Interviewer: The target is the molybdopterin synthase sulfur carrier subunit from a Planctomycetaceae bacterium: MNVQIRLFAAARDVAGCDRVEVLLPDMATAADLRTAISKQYPKLDASIRHSLLAINNQYADDATIIPANADIAWIPPVSGG

The starting nanobody, numbered sequentially along its chain, is: QVQLVESGGGLVQAGGSLRLSCAASGSISSFEYLGWYRQAPGKQRELVAVIVDGVLTHYADSVEGRSTISSDNAKNTVYLQLSSLKPEDTAVYYCNAERPLDSPSEDEYNYWGQGTQVTVSS

Structure prediction before any mutation:
């Protein structure tokens, strides 16, 4: 499935756009999404490391399954790891 | 065109509190991302706090537990409350706002204020 992720701040600057599409397997988790972004958009890896994922305006943990047509936002990273 | 103007900085004793304000010359409801950054002398600008879609807040570790970001759409203003201030918090604080790149009738999508100085004395 394809999902679209909203980018802000440094990630938006690095990407040159405010949205990216990521290919995921069916029933993919938020952890799978982090991995897929690192592989499909290597330039964003540093910007998205330690960042927060929000799905439908709620912060998601790594085990959260990504629903179809989700509104996904990548919240800028905090300092440290 | 939107202009952002920060205020509320100043000299404060360690352990004190300040509320920073960022007044926008237009509606802030069109901005997806509203944030506060700071830059100390000789350092790179760093994220302090962000509010996304008016509801999702996130804070740098250095201010977690002693800062609160909020927005007031009626006043077109973003606030940063800082408490338990430390000398390490001494910096120029900047307001930042981003709107979607597909926003109609706009030629600017990323706005910064001029900054407000916060100085924390021991």

Designer: All structures and binding outcomes here are computed predictions, not experimental measurements.

Interviewer: The first mutant changes the binder's E to D at position 32, T to Y at position 57 and R to Y at position 99. What happens?

Designer: E32 forms salt bridges with target R6 and R19 and rests against F8, while binder T57 and R99 make backbone hydrogen bonds to target Y59 and R12, respectively. The calculation strongly disfavors the mutant and finds no reliable pose. The shorter aspartate may not reach both arginines, though the other replacements could contribute.

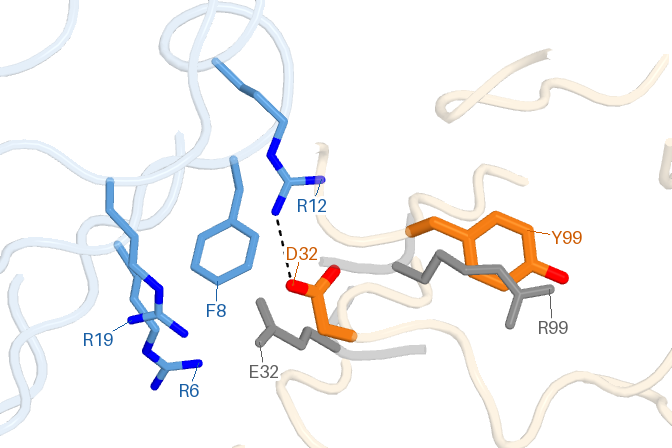
E to D at position 32 and R to Y at position 99 near target R6, F8, R12 and R19, with old side chains gray, new ones orange and target residues blue. Throughout, dashed lines are the polar contacts of just the one model drawn; only those that persist from model to model count as bonds in the text.

Interviewer: What about L to I at position 56, R to V at position 99 and Y to F at position 109?

Designer: L56 lies against target A54, N57 and Y59, and the other two bond to target R12 through their backbones. This mutant is disfavored. Those contacts persist and I56 adds target I75, so the contacts don't explain the decline.

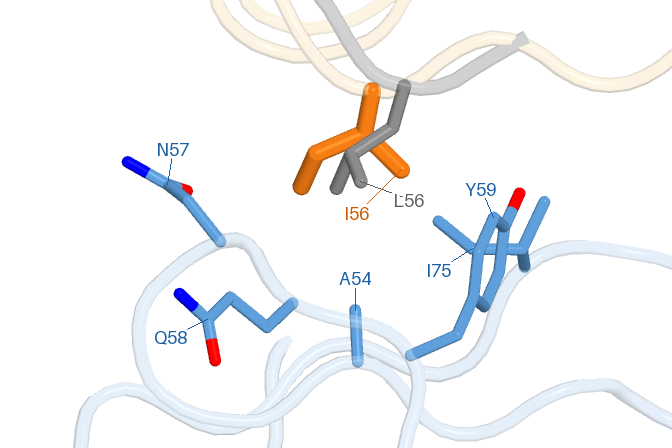
L to I at position 56, beside target A54, N57, Y59 and I75.

Interviewer: And Y to K at position 33, V to E at position 52 and N to A at position 110?

Designer: Y33 covers target F8, A9 and P76, V52 meets target F8 and I75, and N110 grazes target R12. The combination is heavily disfavored, with no dependable placement. Putting charges against that nonpolar patch is the likely cost.

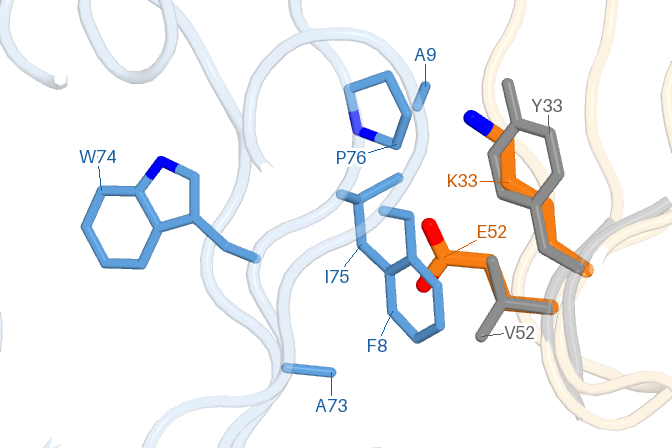
Y to K at position 33 and V to E at position 52, overlaid on the earlier pose near target F8, A9, I75 and P76.

Interviewer: How do H to R at position 58 and R to Y at position 99 fare?

Designer: H58 sits against target L52, I75 and V78, and R99 has its backbone bond to target R12. The calculation favors this pair, which becomes the running best. R58 keeps the packing and adds hydrogen bonds to the backbone of target H50, I75 and P76, while Y99 retains the backbone bond. Binder L47 and A60 also gain contact with target S79. Arginine's reach and hydrogen bond donors plausibly help, though neither replacement is tested alone.

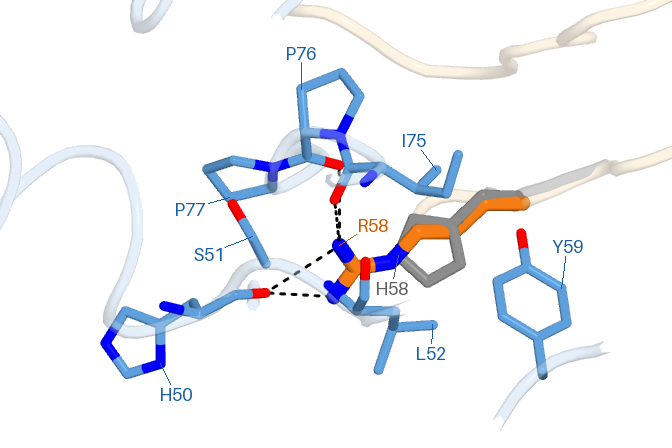
H to R at position 58, among target H50, L52, I75 and P76.

Interviewer: From there, what of D to R at position 53 and V to I at position 55?

Designer: D53 pairs with target R6 and bonds to N57, although the target's acidic D71 is close. V55 touches target N57. The mutant is strongly disfavored and cannot be placed reliably. Charge reversal probably turns attraction to R6 into repulsion.

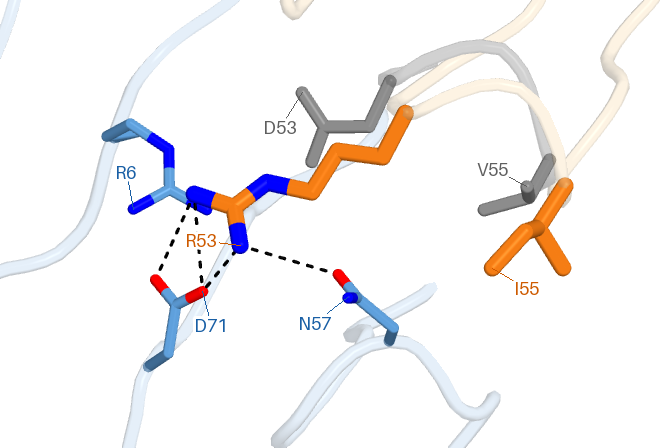
D to R at position 53 and V to I at position 55, near target R6, N57 and D71.

Interviewer: Take V to T at position 55, R to H at position 58 and Y to R at position 99.

Designer: V55 contacts target N57, R58 bonds to the target backbone, and Y99's backbone bonds to target R12. The calculation disfavors this set. H58 lacks the arginine's hydrogen bonds, the contacts with target S79 go, and T55 only brushes N57. It largely restores the starting design, which likely explains the drop.

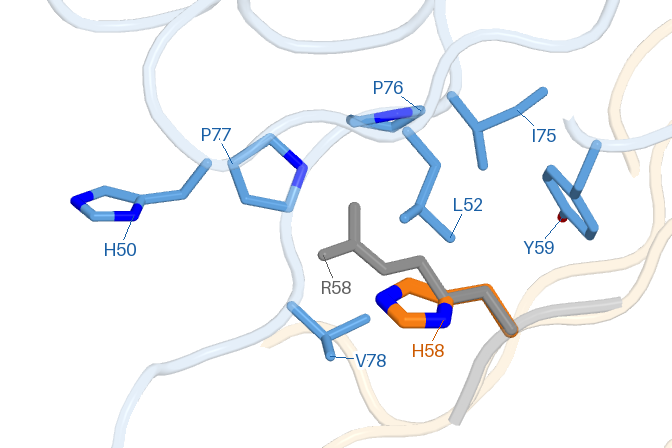
R to H at position 58, with target H50, L52, I75, P76 and V78.

Interviewer: What about L to F at position 56 with Y to Q at position 99?

Designer: L56 rests on target A54, N57 and Y59, and Y99 has its backbone bond to target R12. The pair is disfavored. Q99 keeps that bond and F56 adds target Q58 and I75, but binder L47, V55 and R58 each lose a contact, despite gains elsewhere. The larger ring may shift its neighbors.

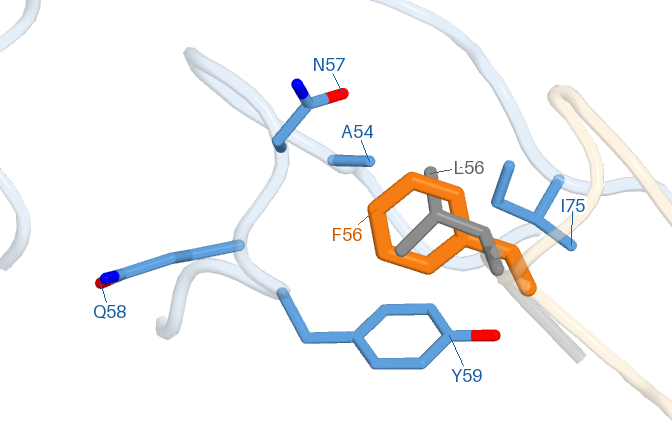
L to F at position 56, against target A54, N57, Q58, Y59 and I75.

Interviewer: And D to M at position 53 with L to Y at position 101?

Designer: D53 has its salt bridge to target R6. L101 lies along target R12, C17 and D18, with a backbone bond to D18. This mutant is sharply disfavored, leaving no trustworthy pose. Removing the acid could be responsible, as could crowding by tyrosine.

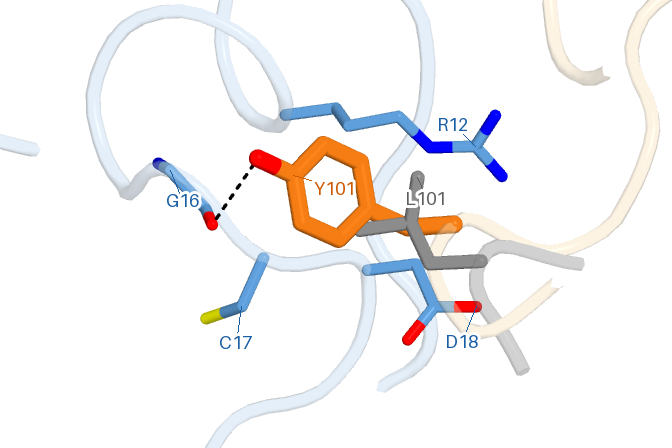
L to Y at position 101, beside target R12, C17 and D18.

Interviewer: How about L to I at position 56, L to E at position 101 and Y to T at position 109?

Designer: L56 touches target A54, N57 and Y59, while L101 and Y109 both lean on target R12. The mutant is favored by the calculation, and all three replacements carry forward. E101 keeps leucine's contacts and adds a salt bridge to R12, despite the nearby negative charge of target D18. T109 hydrogen bonds to R12, and I56 reaches target I75. Polar partners for R12 seem the likeliest gain, since I56 also appears in a disfavored mutant.

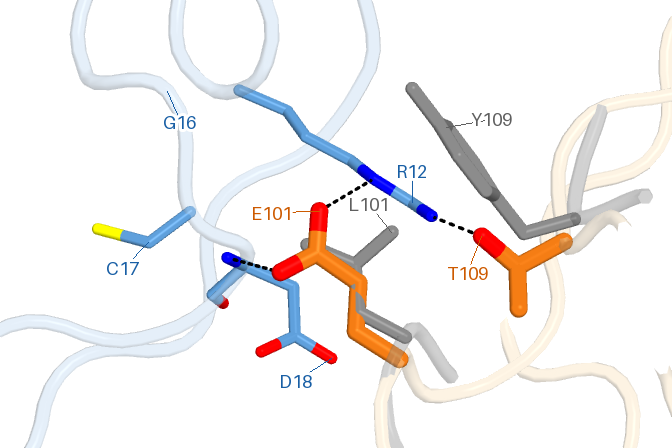
L to E at position 101 and Y to T at position 109, around target R12, C17 and D18.

Interviewer: What comes of R to M at position 58 and T to Y at position 109?

Designer: R58 bonds to the backbone of target H50, I75 and P76, and T109 to target R12. The calculation disfavors this by a wide margin and gives no reliable pose. Methionine cannot donate arginine's hydrogen bonds, which may matter most, since earlier designs dock with Y109.

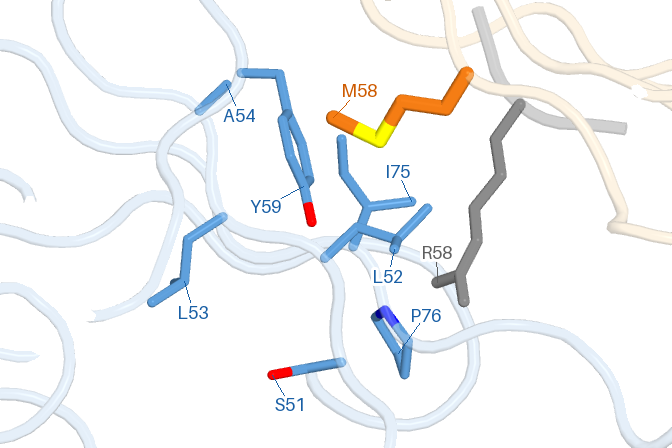
R to M at position 58, near target L52, Y59, I75 and P76.

Interviewer: And E to P at position 108 with N to R at position 110?

Designer: Neither original residue contacts the target steadily. The calculation rates the mutant about level, so the running best stays. R110 forms a salt bridge with target D13 and bonds to A9's backbone. Its closeness to the target's positive R12, or binder Y33 losing contact with A9, may offset that.

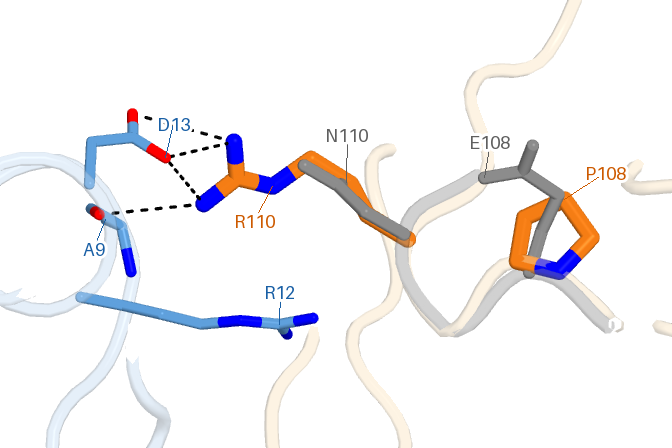
N to R at position 110 and E to P at position 108, with target A9, R12 and D13.

Interviewer: What about E to D at position 98 and E to K at position 101?

Designer: Both glutamates form salt bridges with target R12, and E98 also touches target F8 and bonds to A9's backbone. The mutant is strongly disfavored, with its placement uncertain. Shortening one acid and reversing the other's charge probably undoes the pairing with R12.

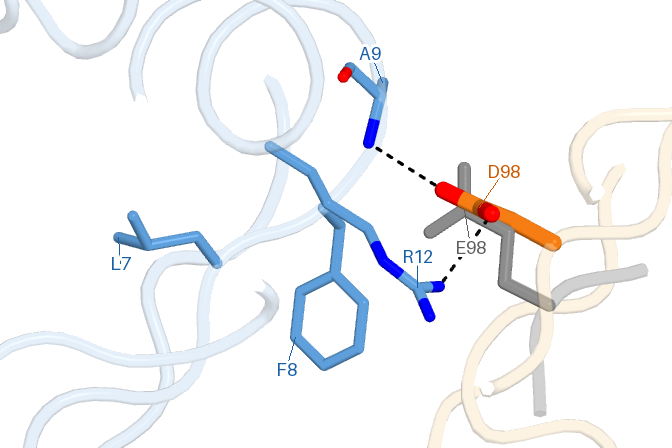
E to D at position 98, near target F8, A9 and R12.

Interviewer: Consider Y to I at position 33, I to D at position 56 and Y to R at position 99.

Designer: Y33 covers target F8, A9 and P76, I56 sits among target A54, N57, Y59 and I75, and Y99's backbone bonds to target R12. The calculation heavily disfavors this set, and no convincing pose emerges. Losing the ring at 33 and burying a charge at 56 are both plausible causes.

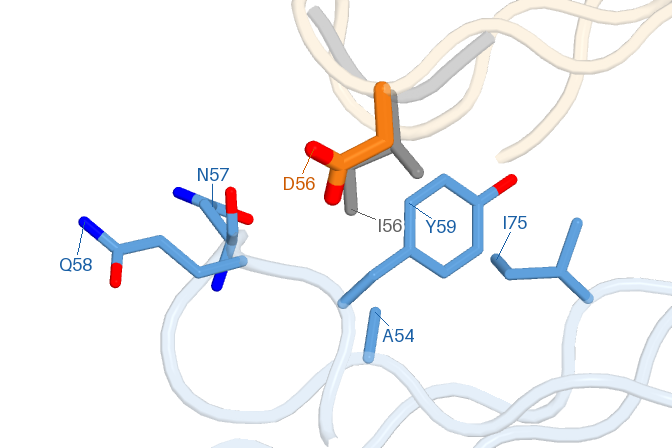
I to D at position 56, overlaid on the earlier pose near target A54, N57, Y59 and I75.

Interviewer: How do F to L at position 31 and N to R at position 110 fare?

Designer: Neither starts with a steady target contact. This pair is favored and becomes the running best. R110 pairs with target D13, bonds to A9's backbone and lies against R12 despite their like charges. L31 stays off the target, but neighboring E32 gains packing against target R6. Because R110 brings no net gain alongside P108, the credit here may be shared.

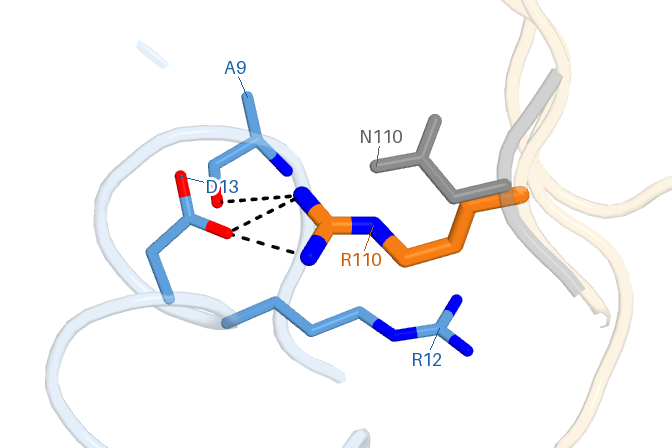
N to R at position 110, beside target A9, R12 and D13.

Interviewer: What of S to Y at position 103 and E to P at position 108?

Designer: Both original residues lack a lasting target contact. The mutant is strongly disfavored. Y103 makes no steady contact, P108 skims target R12, and binder R110 stops packing against R12. Such small changes hardly explain the drop, though the binder loop's shape may be affected.

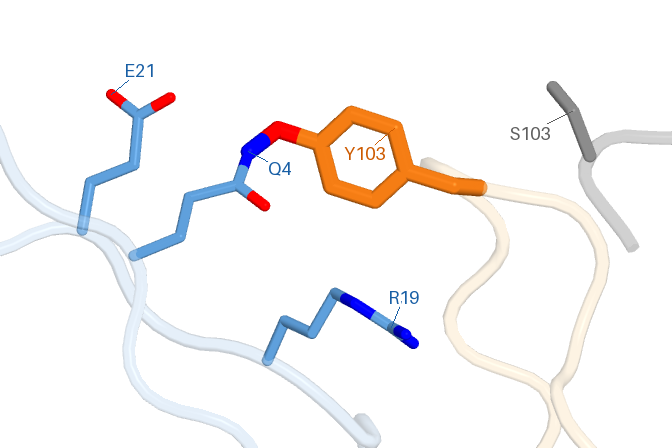
S to Y at position 103, with the old binder overlaid on the new pose near target Q4, R19 and E21.

Interviewer: And E to I at position 101 with T to Y at position 109?

Designer: E101 and T109 hold target R12 by a salt bridge and a hydrogen bond. The calculation disfavors the pair by a large margin. I101 keeps target C17 and D18 but loses R12, while Y109 rests on R12 and bonds to target D13. Packing apparently cannot replace those polar bonds to R12.

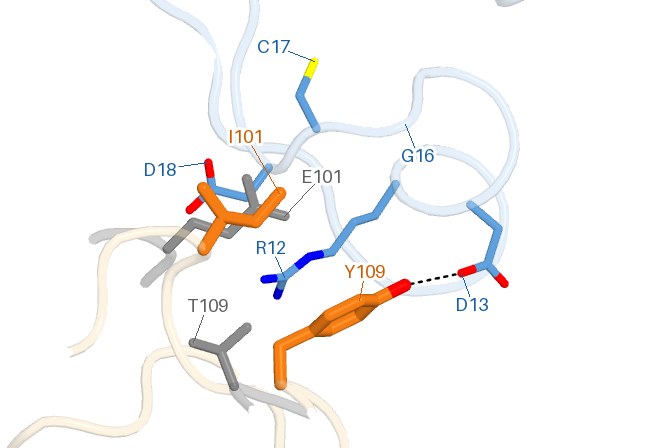
E to I at position 101 and T to Y at position 109, near target R12, D13, C17 and D18.

Interviewer: What about I to L at position 28, P to S at position 104 and E to P at position 108?

Designer: None of these consistently touches the target. The mutant is neither favored nor disfavored, and the running best stands. The new residues also stay off the target, which may explain the tolerance, although binder Y99 and R110 each lose a contact with target R12.

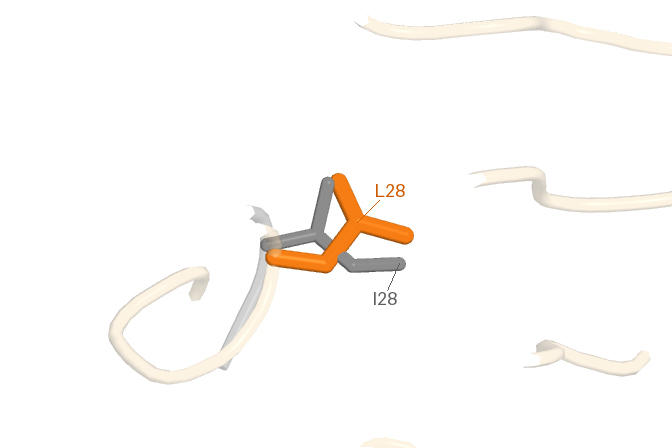
I to L at position 28, with no target residue close enough to draw.

Interviewer: Which design is best overall?

Designer: It carries L31, I56, R58, Y99, E101, T109 and R110. The calculation strongly favors it over the start and predicts its interface confidently: QVQLVESGGGLVQAGGSLRLSCAASGSISSLEYLGWYRQAPGKQRELVAVIVDGVITRYADSVEGRSTISSDNAKNTVYLQLSSLKPEDTAVYYCNAEYPEDSPSEDETRYWGQGTQVTVSS

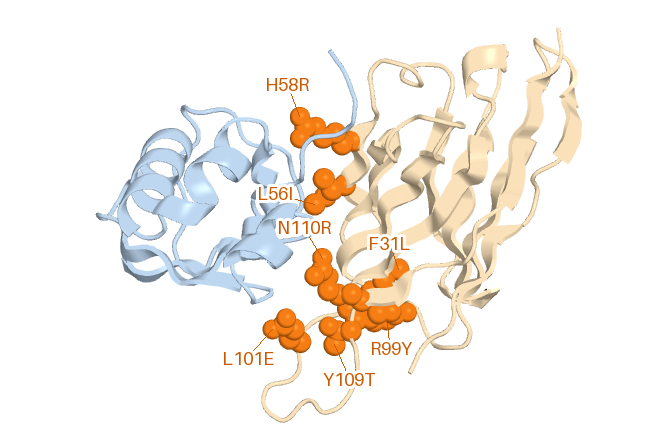
The final complex, with the target pale blue, the binder pale orange and side chains that differ from the start as orange spheres.

Interviewer: So what does this target want from a binder?

Designer: The predictions favor polar partners around target R12: binder glutamates at 98 and 101 and threonine at 109, with arginine at 110 reaching target D13. They also favor keeping the binder's acidic E32, facing target R6 and R19, and its D53, facing R6.

The nonpolar surface around target F8, I75 and P76 suits binder Y33 and V52, with a medium aliphatic side chain at 56 next to target Y59. Arginine at binder position 58 offers both packing and hydrogen bonds to the target backbone.

Since the replacements come in groups, these preferences are inferences. The predictions argue against charges at binder positions 33, 52 and 56, a bulky ring at 56, giving up arginine at 58, and shortening, removing or reversing the acids that face the target's arginines.